# An antibody Fv against a fungal chromo domain

The starting antibody covers an aromatic-rich patch on a chromo domain-containing protein from *Hirsutella rhossiliensis*, spanning the N-terminal loop, a neighbouring loop and parts of nearby helices. All structures and binding effects here are computed, not measured.

Target: MQGEKLWAIEAILDSKRTKQKGFQYHILWRGFDLEQATWEPLQNVVNAHIAIRDFEKHSKNKPRPTKQEVQNARLQAQQDVEESEAME

Starting Fv: VH: EVQLVQSGAEVKKPGESLKISCQAFGYKFTRYTIEWIRQMPGQGLEWIGLILPAKDMTNYNENFKGQATLSADKSSSTAYLQWSSLKASDTAMYFCARLNSTNPGDLPYDYWGQGTMVTVSS VL: DVVMTQTPLSLPVTPGEPASISCTSGQSLVSKNGITLLHWYLQKPGQSPKLLIYKVSDRFSGVPDRFSGSGSGTDFTLKISRVEAEDVGVYFCSQALQVPVTFGQGTKLEIK

This is the structural model for those sequences.
């Protein structure tokens, strides 16, 4: 079972894919101003299903992650949760 | 277990500054937002602001911009609240709290520090 | 800012009797995801607040089932079916829909 998402996402604003960093989403965090939005690797947001669905609905011409990118991101996200739990 | 441990009570005079700490135990500090809330004597709760330690990002209640400064030290898992030029009306119990965020977003404060009483008297 | 209004502000109760606290928000607390972001906290004497009920009606871990929450939109209620001595303290409702996070003024529950 995927662990709970730990950072509150207000909205996904944009997406891009670059050779250097791969797929990223531009994230507005709840409680922060628009100018504080950050570009995030997929693993940090892979479980934000509602935000992702909303973004894809309104951003037809923007990149979407491939199935492989999603699978890799889920594996990395699970590893991050396991490391966090081990620190307890 | 998850625990937030705050620094001890302080007695201050008007015009002095304040720095209180909130040290996190039992979870990965950088995975959660820390928020600060104060409670003036016999009154309700007032939100001060938040910090996302992983990104060193802060935002504040407009009423406290220019007075409150939030920071975090990731190596010690400690969040700080600084307050400049205290007034008697800043006498309050100051709390840090962890924001529990899930998808689709529960967003309650699931763990609170024990509070730091700050008394400002002339 | 979202205004949160609690009634009553003082609630003396005989042990074993029920108690009810009302919380009203100045605007709907339903997020675009359909989740109502209304939470209840209890601050026992000499302690920090502790989470009691989240998302209107979900009890936090360790909270007895004599506590229940209900409501929708802008009108919410916390009920205690049979008050016990350990329930004394100040009850706060809170909205988490937007910053600044805002709280009701608090309801002080006392044994009379």
């Amino acid at each position: 079972m995927q662990g709970e998402k730990l950072w509150a996402i207000e909205a996904i604003l944009d997406s891009k894919r670059t050779k250097q960093k791969g797929f990223q989403y531009h994230i507005l965090w709840r409680g922060f101003d628009l100018e504080q939005a950050t570009w995030e690797p997929l693993q940090n947001v892979v479980n934000a299903h509602i935000a992702i669905r909303d973004f894809e609905k309104h951003s037809k011409n923007k990149p979407r992650p491939t199935k492989q990118e999603v699978q890799n991101a889920r594996l990395q996200a699970q590893q991050d949760v396991e490391e966090s739990e081990a620190m307890e | 277990e998850v625990q937030l441990v705050q620094s001890g009570a302080e007695v201050k005079k008007p015009g002095e500054s304040l720095k209180i700490s909130c040290q996190a135990f039992g979870y990965k500090f950088t995975r959660y937002t820390i928020e600060w809330i104060r409670q003036m004597p016999g009154q309700g709760l007032e939100w001060i602001g938040l910090i996302l330690p992983a990104k060193d990002m802060t935002n504040y209640n407009e009423n406290f911009k220019g007075q409150a400064t939030l920071s975090a030290d990731k190596s010690s898992s400690t969040a700080y609240l600084q307050w400049s030029s205290l007034k008697a009306s800043d006498t309050a119990m100051y709390f840090c709290a962890r924001l529990n965020s899930t998808n689709p977003g529960d967003l309650p404060y699931d763990y609170w520090g024990q509070g730091t009483m700050v008394t400002v008297s002339s | 800012d979202v205004v949160m209004t609690q009634t009553p502000l003082s609630l003396p109760v005989t042990p074993g009797e029920p108690a009810s606290i009302s919380c009203t928000s100045g605007q709907s607390l339903v997020s675009k995801n359909g989740i109502t972001l209304l939470h209840w906290y209890l601050q026992k004497p000499g302690q920090s607040p502790k989470l009691l009920i989240y998302k209107v009606s979900d009890r936090f871990s360790g909270v007895p089932d004599r506590f229940s929450g209900s409501g929708s939109g802008t009108d919410f209620t916390l009920k205690i079916s049979r008050v016990e001595a350990e329930d004394v303290g100040v009850y706060f409702c809170s909205q988490a829909l937007q910053v600044p996070v805002t709280f009701g003024q608090g309801t002080k529950l006392e044994i009379k």

HC and LC denote the antibody's heavy and light chains, each numbered sequentially. Every variant is built on the baseline, the best design so far.

## 1. HC L52W/T58L/S101T and LC V99S

HC L52 rests on target W7 and F32, HC T58 makes a backbone hydrogen bond to target Q36, HC S101 contacts target A8, and LC V99 contacts target G31. Predicted target engagement is reduced.

HC W52 adds target W29, but the pose shifts: HC T101 moves to target W7, LC S99 disengages, and HC T30 loses its bond to target W7. The added bulk may displace the antibody.

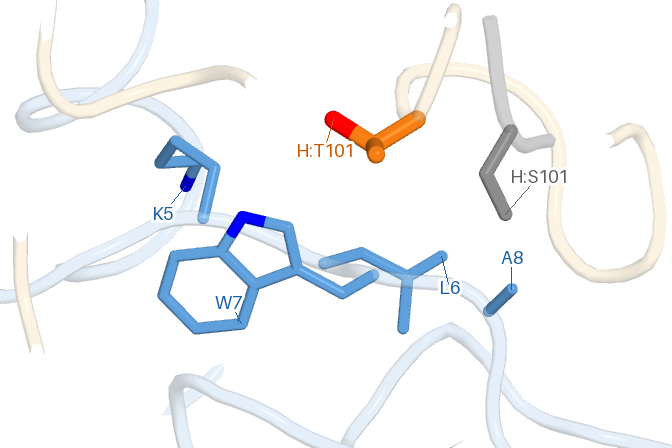
HC S101T near target K5–A8, with the old side chain gray, the new one orange and target residues blue. Here and below, any dashes link polar atoms that lie close in one sampled model; the text goes by what most predictions agree on, which may be fewer bonds.

## 2. HC R31F/N103D

HC R31, in CDR-H1, offers only a backbone hydrogen bond to target W7, while HC N103, in CDR-H3, lies against target A48. The predicted consequence for complex formation is a gain, and this variant becomes the baseline.

HC F31 keeps the bond, pairs backbones with target L6 and packs against target E4, K5 and V81. HC D103 has no stable contact. A ring lying between the N-terminal loop and a helix plausibly helps, although neither edit is tested alone.

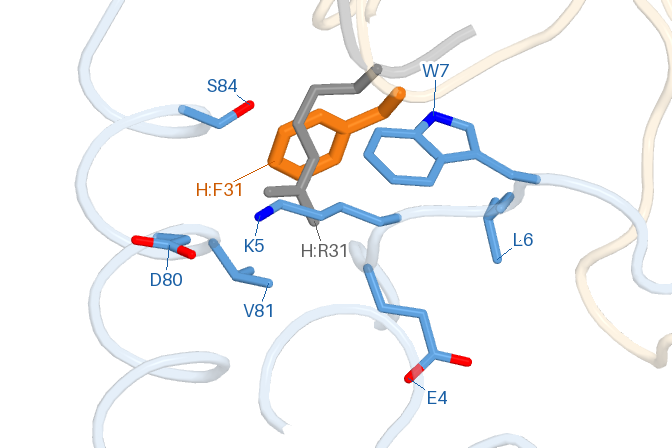
HC R31F among target E4–W7 and V81.

## 3. HC L50Y/L52Q/N59H/T102I

HC L50, L52 and N59 surround target F32, with HC N59 also hydrogen-bonding to target D33 and the G31 backbone. HC T102 grazes target E4 and L6. Modelled binding moves sharply downward.

No reliable pose emerges. Replacing both leucines with more polar residues may spoil the greasy surface that receives target F32.

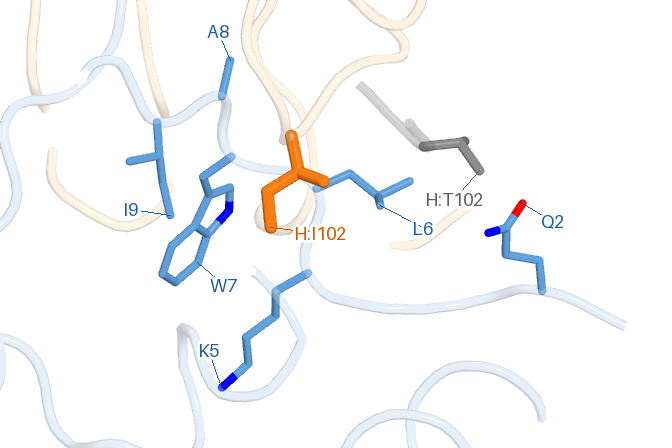
HC T102I near target K5–I9, superposed on the baseline pose.

## 4. HC Y32F/S101D and LC N33F/V99E

HC Y32 and S101 contact target L6 and A8, respectively, and LC N33 and V99 contact target I50 and G31. The computed verdict is worse binding.

These contacts persist, LC F33 adds target A51 and D54, and LC K32 pairs with target D54. However, HC E35 loses a salt bridge to target R30. Placing carboxylates against nonpolar residues may cost more than the new contacts return.

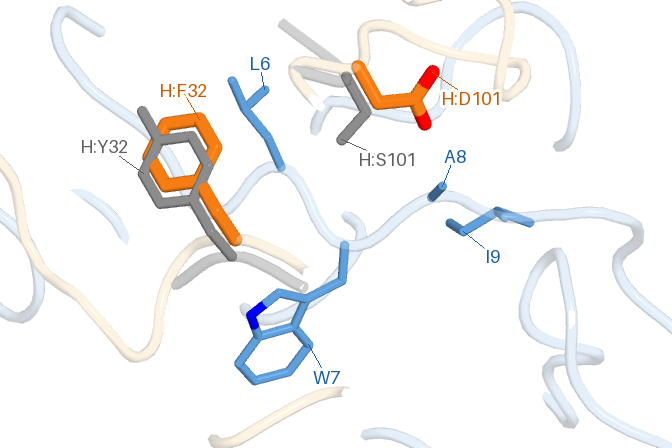
HC S101D/Y32F beside target L6–I9.

## 5. HC K28Y/F31R/L50K/K55R

HC K28 touches target S84, HC F31 sits between target K5 and V81, and HC L50 covers target G31 and F32. HC K55 lies across target W7 and W29 and forms a salt bridge with target E40. These edits greatly lower predicted affinity.

The complex cannot be placed with confidence. Removing the HC F31 ring and putting a charge beside target F32 are both plausible causes.

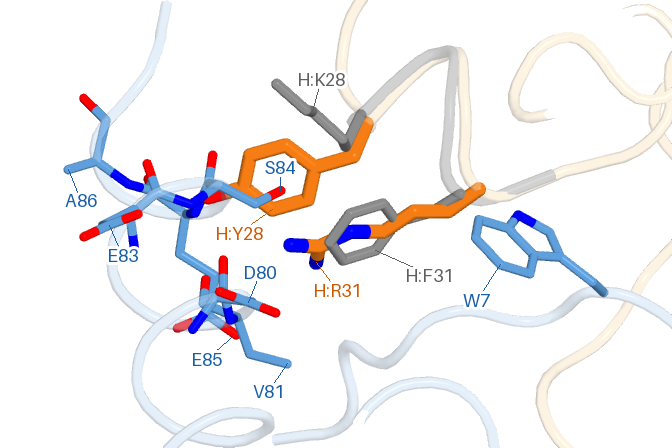
HC F31R/K28Y near target W7, V81 and S84, overlaid on the baseline pose.

## 6. HC S101I/L107E

In CDR-H3, HC S101 meets target A8 and HC L107 leans on target R30. The pair makes for a worse predicted binder.

HC I101 still touches target A8, but HC E107 does not engage target R30 despite its opposite charge, and the HC E35 salt bridge disappears. That arginine appears to suit nonpolar packing from this position.

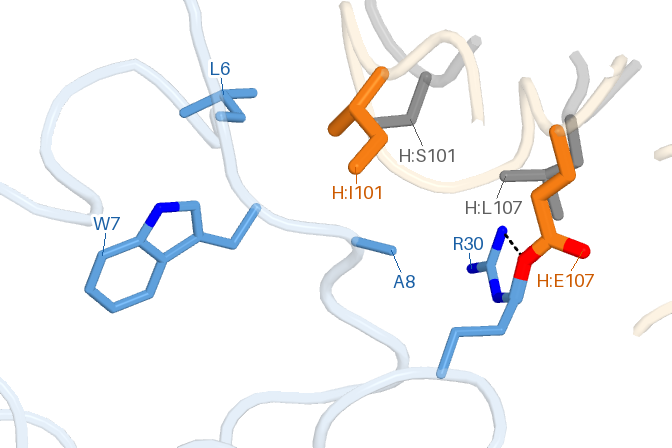
HC S101I/L107E with target L6–A8 and R30.

## 7. HC L50M/S101T

HC L50 contacts target G31 and F32, and HC S101 contacts target A8. Engagement is predicted to fall.

Both replacements keep their partners, and HC T101 adds target L6. Nearby, HC M57 leaves target Q36 and HC N59 loses its bond to target D33. Even conservative changes seem able to disturb CDR-H2.

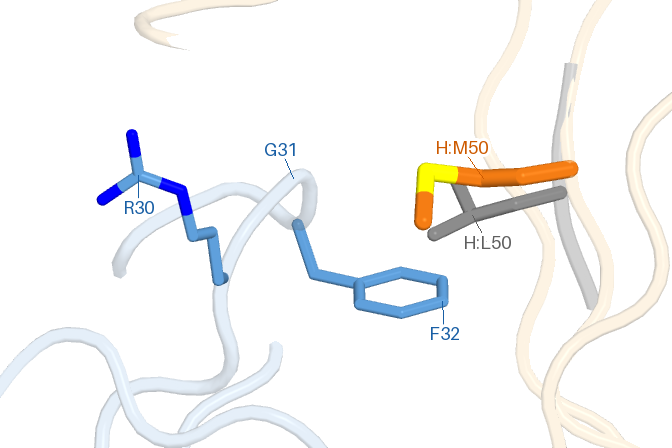
HC L50M against target R30, G31 and F32.

## 8. HC L52Y/L99F/T102P/L107K

HC L52 contacts target W7 and F32, and HC L107 contacts target R30. HC L99 only brushes target A8 and R30, as HC T102 does target E4 and L6. The modelled result is a large loss in complex formation.

HC Y52 bonds to the backbones of target A8 and R30, and HC F99 and P102 pack more closely. Yet HC Y52 leaves target W7, HC K107 disengages, and contacts with target G31 and Q36 are lost. The larger rings may reseat the interface unfavorably.

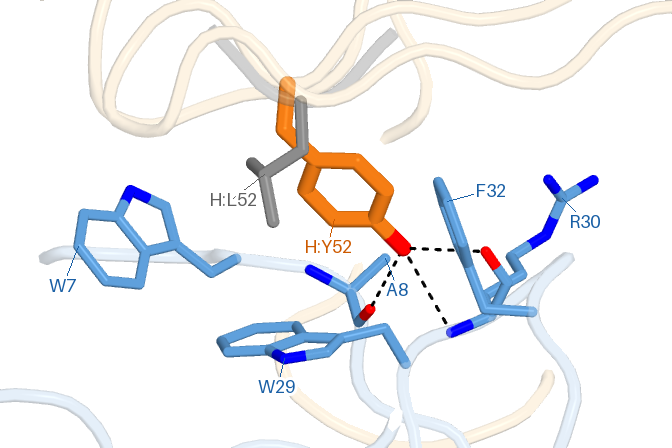
HC L52Y among target W7, A8, W29, R30 and F32.

## 9. HC K28M/Y32F/N59F/T102D

HC K28 and Y32 touch target S84 and L6, HC N59 bonds to target G31 and D33, and HC T102 skims target E4 and L6. Per the model, binding drops steeply.

No dependable pose remains. Phenylalanine cannot reproduce the side-chain hydrogen bonds of HC N59, and HC D102 could repel target E4.

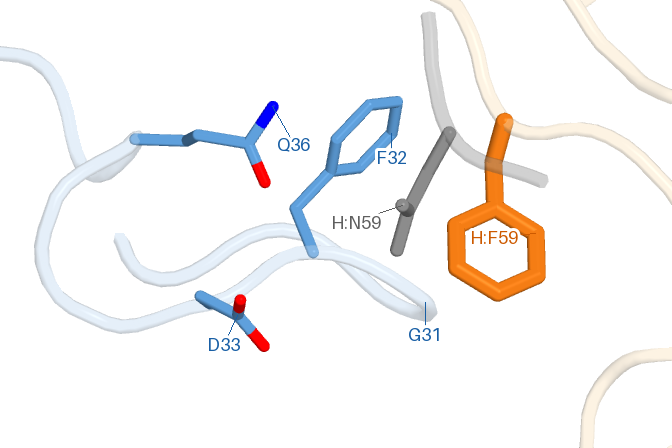
HC N59F near target G31–D33 and Q36.

## 10. HC M57L/T58I/L107P and LC A96V

HC M57 spans target W29, F32 and Q36, and the HC T58 backbone bonds to target Q36. HC L107 packs against target R30, which also bonds to the LC A96 backbone. Binding is predicted to be much worse.

The model finds no trustworthy arrangement. Branched side chains and a proline may distort the loops around target R30, but no contacts are available to confirm this.

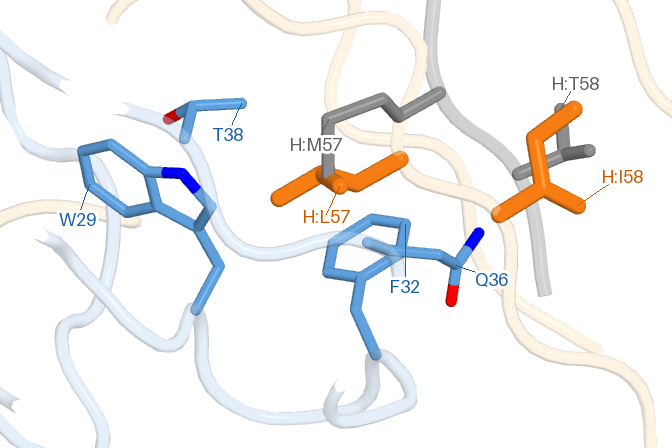
HC M57L/T58I near target W29, F32 and Q36, superposed on the baseline pose.

## 11. HC A54V/T58A and LC N33M/V99L

HC A54 abuts target W7, HC T58 bonds to target Q36, and LC N33 and V99 touch target I50 and G31. The edits lower computed affinity substantially.

HC V54 stays on target W7, but HC K55 loses that contact, suggesting crowding beside the indole ring. HC A58 lacks the bond to target Q36, LC M33 keeps target I50, and LC L99 moves to target R30.

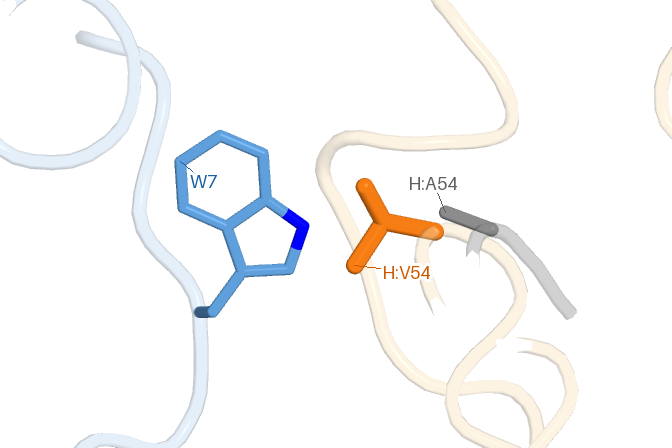
HC A54V beside target W7.

## 12. HC K28L/Y32M/T58V and LC V99L

The original residues contact target S84, L6, Q36 and G31, in that order. This set makes for a far worse modelled binder.

HC L28 gains target K5 and D80, but HC F31 loses target V81 and its backbone pairing with target L6. The HC T30 bond to target W7 and the position 58 bond to target Q36 also go. CDR-H1 appears to trade well-aligned hydrogen bonds for less useful packing.

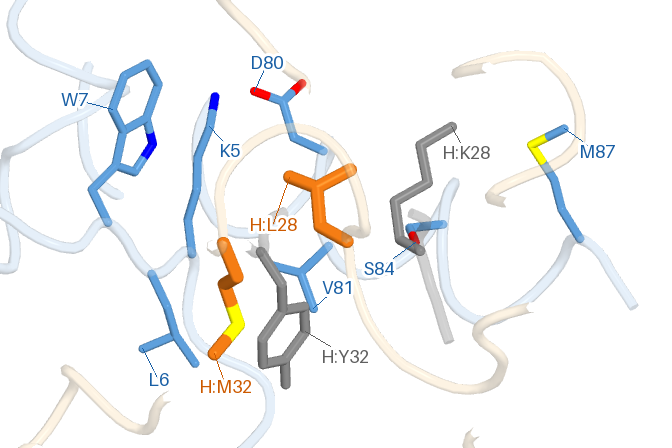
HC K28L/Y32M near target K5–W7, D80 and S84.

## 13. HC F31R/Y32R and LC S31D/K32N

HC F31 and Y32 hold the target's N-terminal loop. LC S31 has no stable partner, and LC K32 bonds to the target E10 backbone. Predicted engagement is greatly reduced.

HC R31 turns to target D80, HC R32 merely grazes target K5, LC D31 brushes target R30, and LC N32 loses contact. The arginines seem poor substitutes for rings on this loop, and target K5 may repel them.

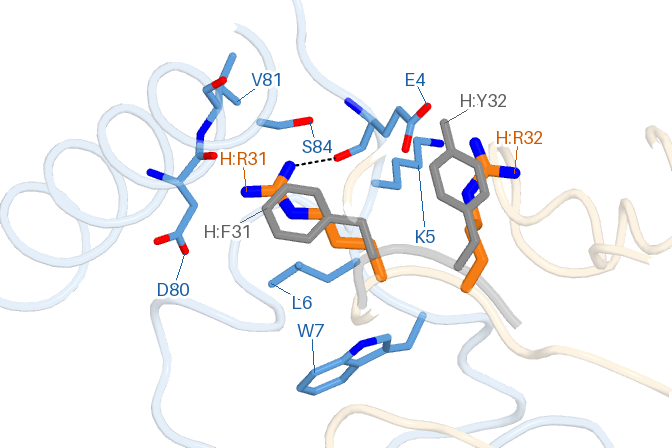
HC F31R/Y32R near target E4–W7, D80 and V81.

## 14. HC L52F/M57L/N59F/S101T

HC L52, M57 and N59 enclose target F32, while HC S101 meets target A8. The computed consequence is a large loss of binding.

No credible pose is found. New rings may overfill the space around target F32, and every variant replacing HC N59 so far has likewise lacked a reliable pose.

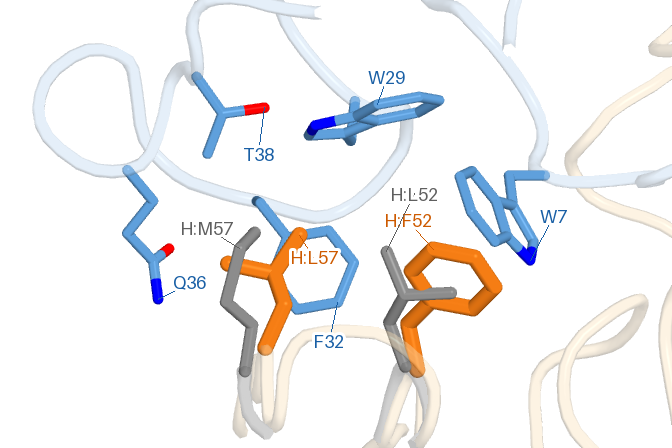
HC M57L/L52F near target W7, W29 and F32, overlaid on the baseline pose.

## 15. HC K28I/S101A/P104V and LC N33Y

HC K28 touches target S84, HC S101 target A8, and LC N33 target I50. HC P104 has no lasting contact in this baseline. Modelled binding moves upward, and the variant becomes the baseline.

HC I28 and A101 keep their partners, and HC V104 packs against target I9, I50 and A51. LC Y33 contacts target I50 and D54 and bonds to the target E10 backbone, which the earlier phenylalanine and methionine did not do. HC D103 now forms hydrogen bonds to the backbones of target I9 and A51.

A small residue at HC 101 and the loss of proline may let CDR-H3 settle closer. The HC E35 salt bridge is lost here too, so it appears dispensable.

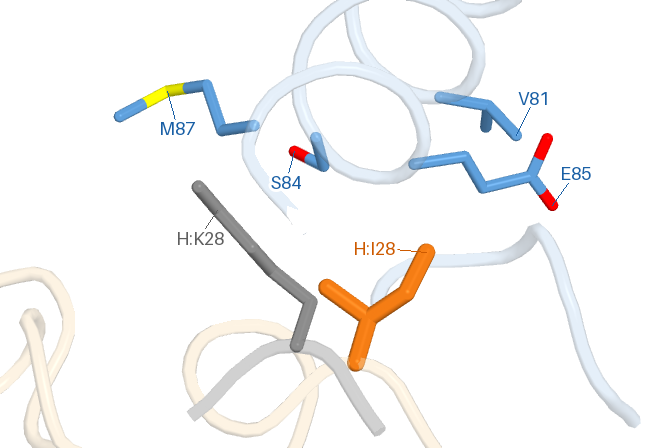
HC K28I near target V81, S84, E85 and M87.

## 16. HC P53I/T102R/P108N and LC K32R

HC P53 and P108 make no stable target contact. HC T102 brushes target L6, and LC K32 skims target E10, A11 and D54. The predicted verdict is improved binding, and these edits are kept.

HC R102 forms a salt bridge with target E4, and LC R32 forms one with target D54. This charge pairing probably outweighs lost contacts from HC L50, L52 and T58. HC I53 and N108 remain off the target, so their contribution is unclear.

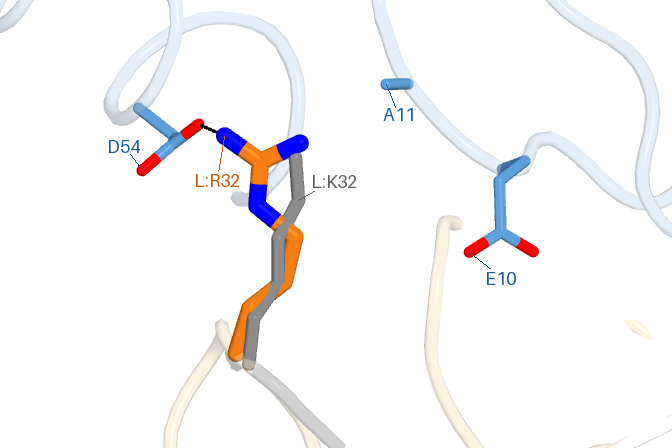
LC K32R with target E10, A11 and D54.

## Final design

Variant 16 is the best overall, with a confidently modelled interface and far better predicted binding than the start. It carries HC K28I/R31F/P53I/S101A/T102R/N103D/P104V/P108N and LC K32R/N33Y.

Final Fv: VH: EVQLVQSGAEVKKPGESLKISCQAFGYIFTFYTIEWIRQMPGQGLEWIGLILIAKDMTNYNENFKGQATLSADKSSSTAYLQWSSLKASDTAMYFCARLNARDVGDLNYDYWGQGTMVTVSS VL: DVVMTQTPLSLPVTPGEPASISCTSGQSLVSRYGITLLHWYLQKPGQSPKLLIYKVSDRFSGVPDRFSGSGSGTDFTLKISRVEAEDVGVYFCSQALQVPVTFGQGTKLEIK

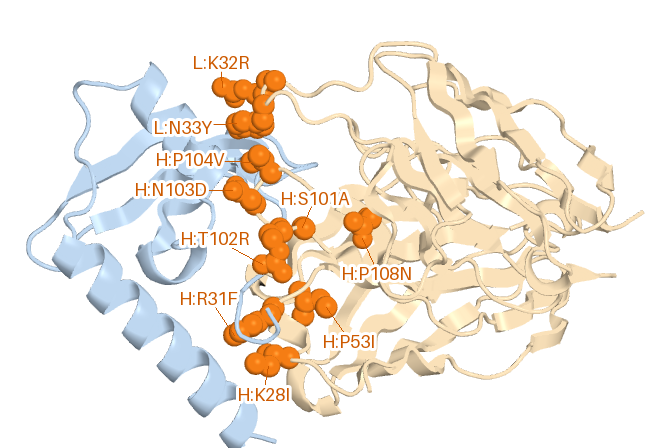
The final complex, with the target pale blue, the binder pale orange and side chains changed from the start as orange spheres.

## What the target wants

Because edits come in groups, preferences at single positions are inferences. Along the target's N-terminal loop, the predictions favor aromatic HC F31 and Y32, backbone bonds to target L6 and W7, and a small HC A101 against target A8.

Around target W7, W29 and F32, they favor the original CDR-H2 contacts: aliphatic HC L50, L52 and M57, compact HC A54, hydrogen-bonding HC N59, and HC K55 paired with target E40. Target R30 suits nonpolar HC L107 and LC V99, plus a backbone bond from LC A96.

Near target I50, they favor HC V104 and LC Y33 for packing and HC D103 for bonds to the helix backbone. Arginines at HC 102 and LC 32 match acidic target E4 and D54.

The predictions disfavor rings at HC 50, 52 and 59, larger residues at HC 101, arginine at HC 31 or 32, and charge at HC 107. New contacts at an edited site are no guarantee of a predicted gain when neighbouring contacts are displaced.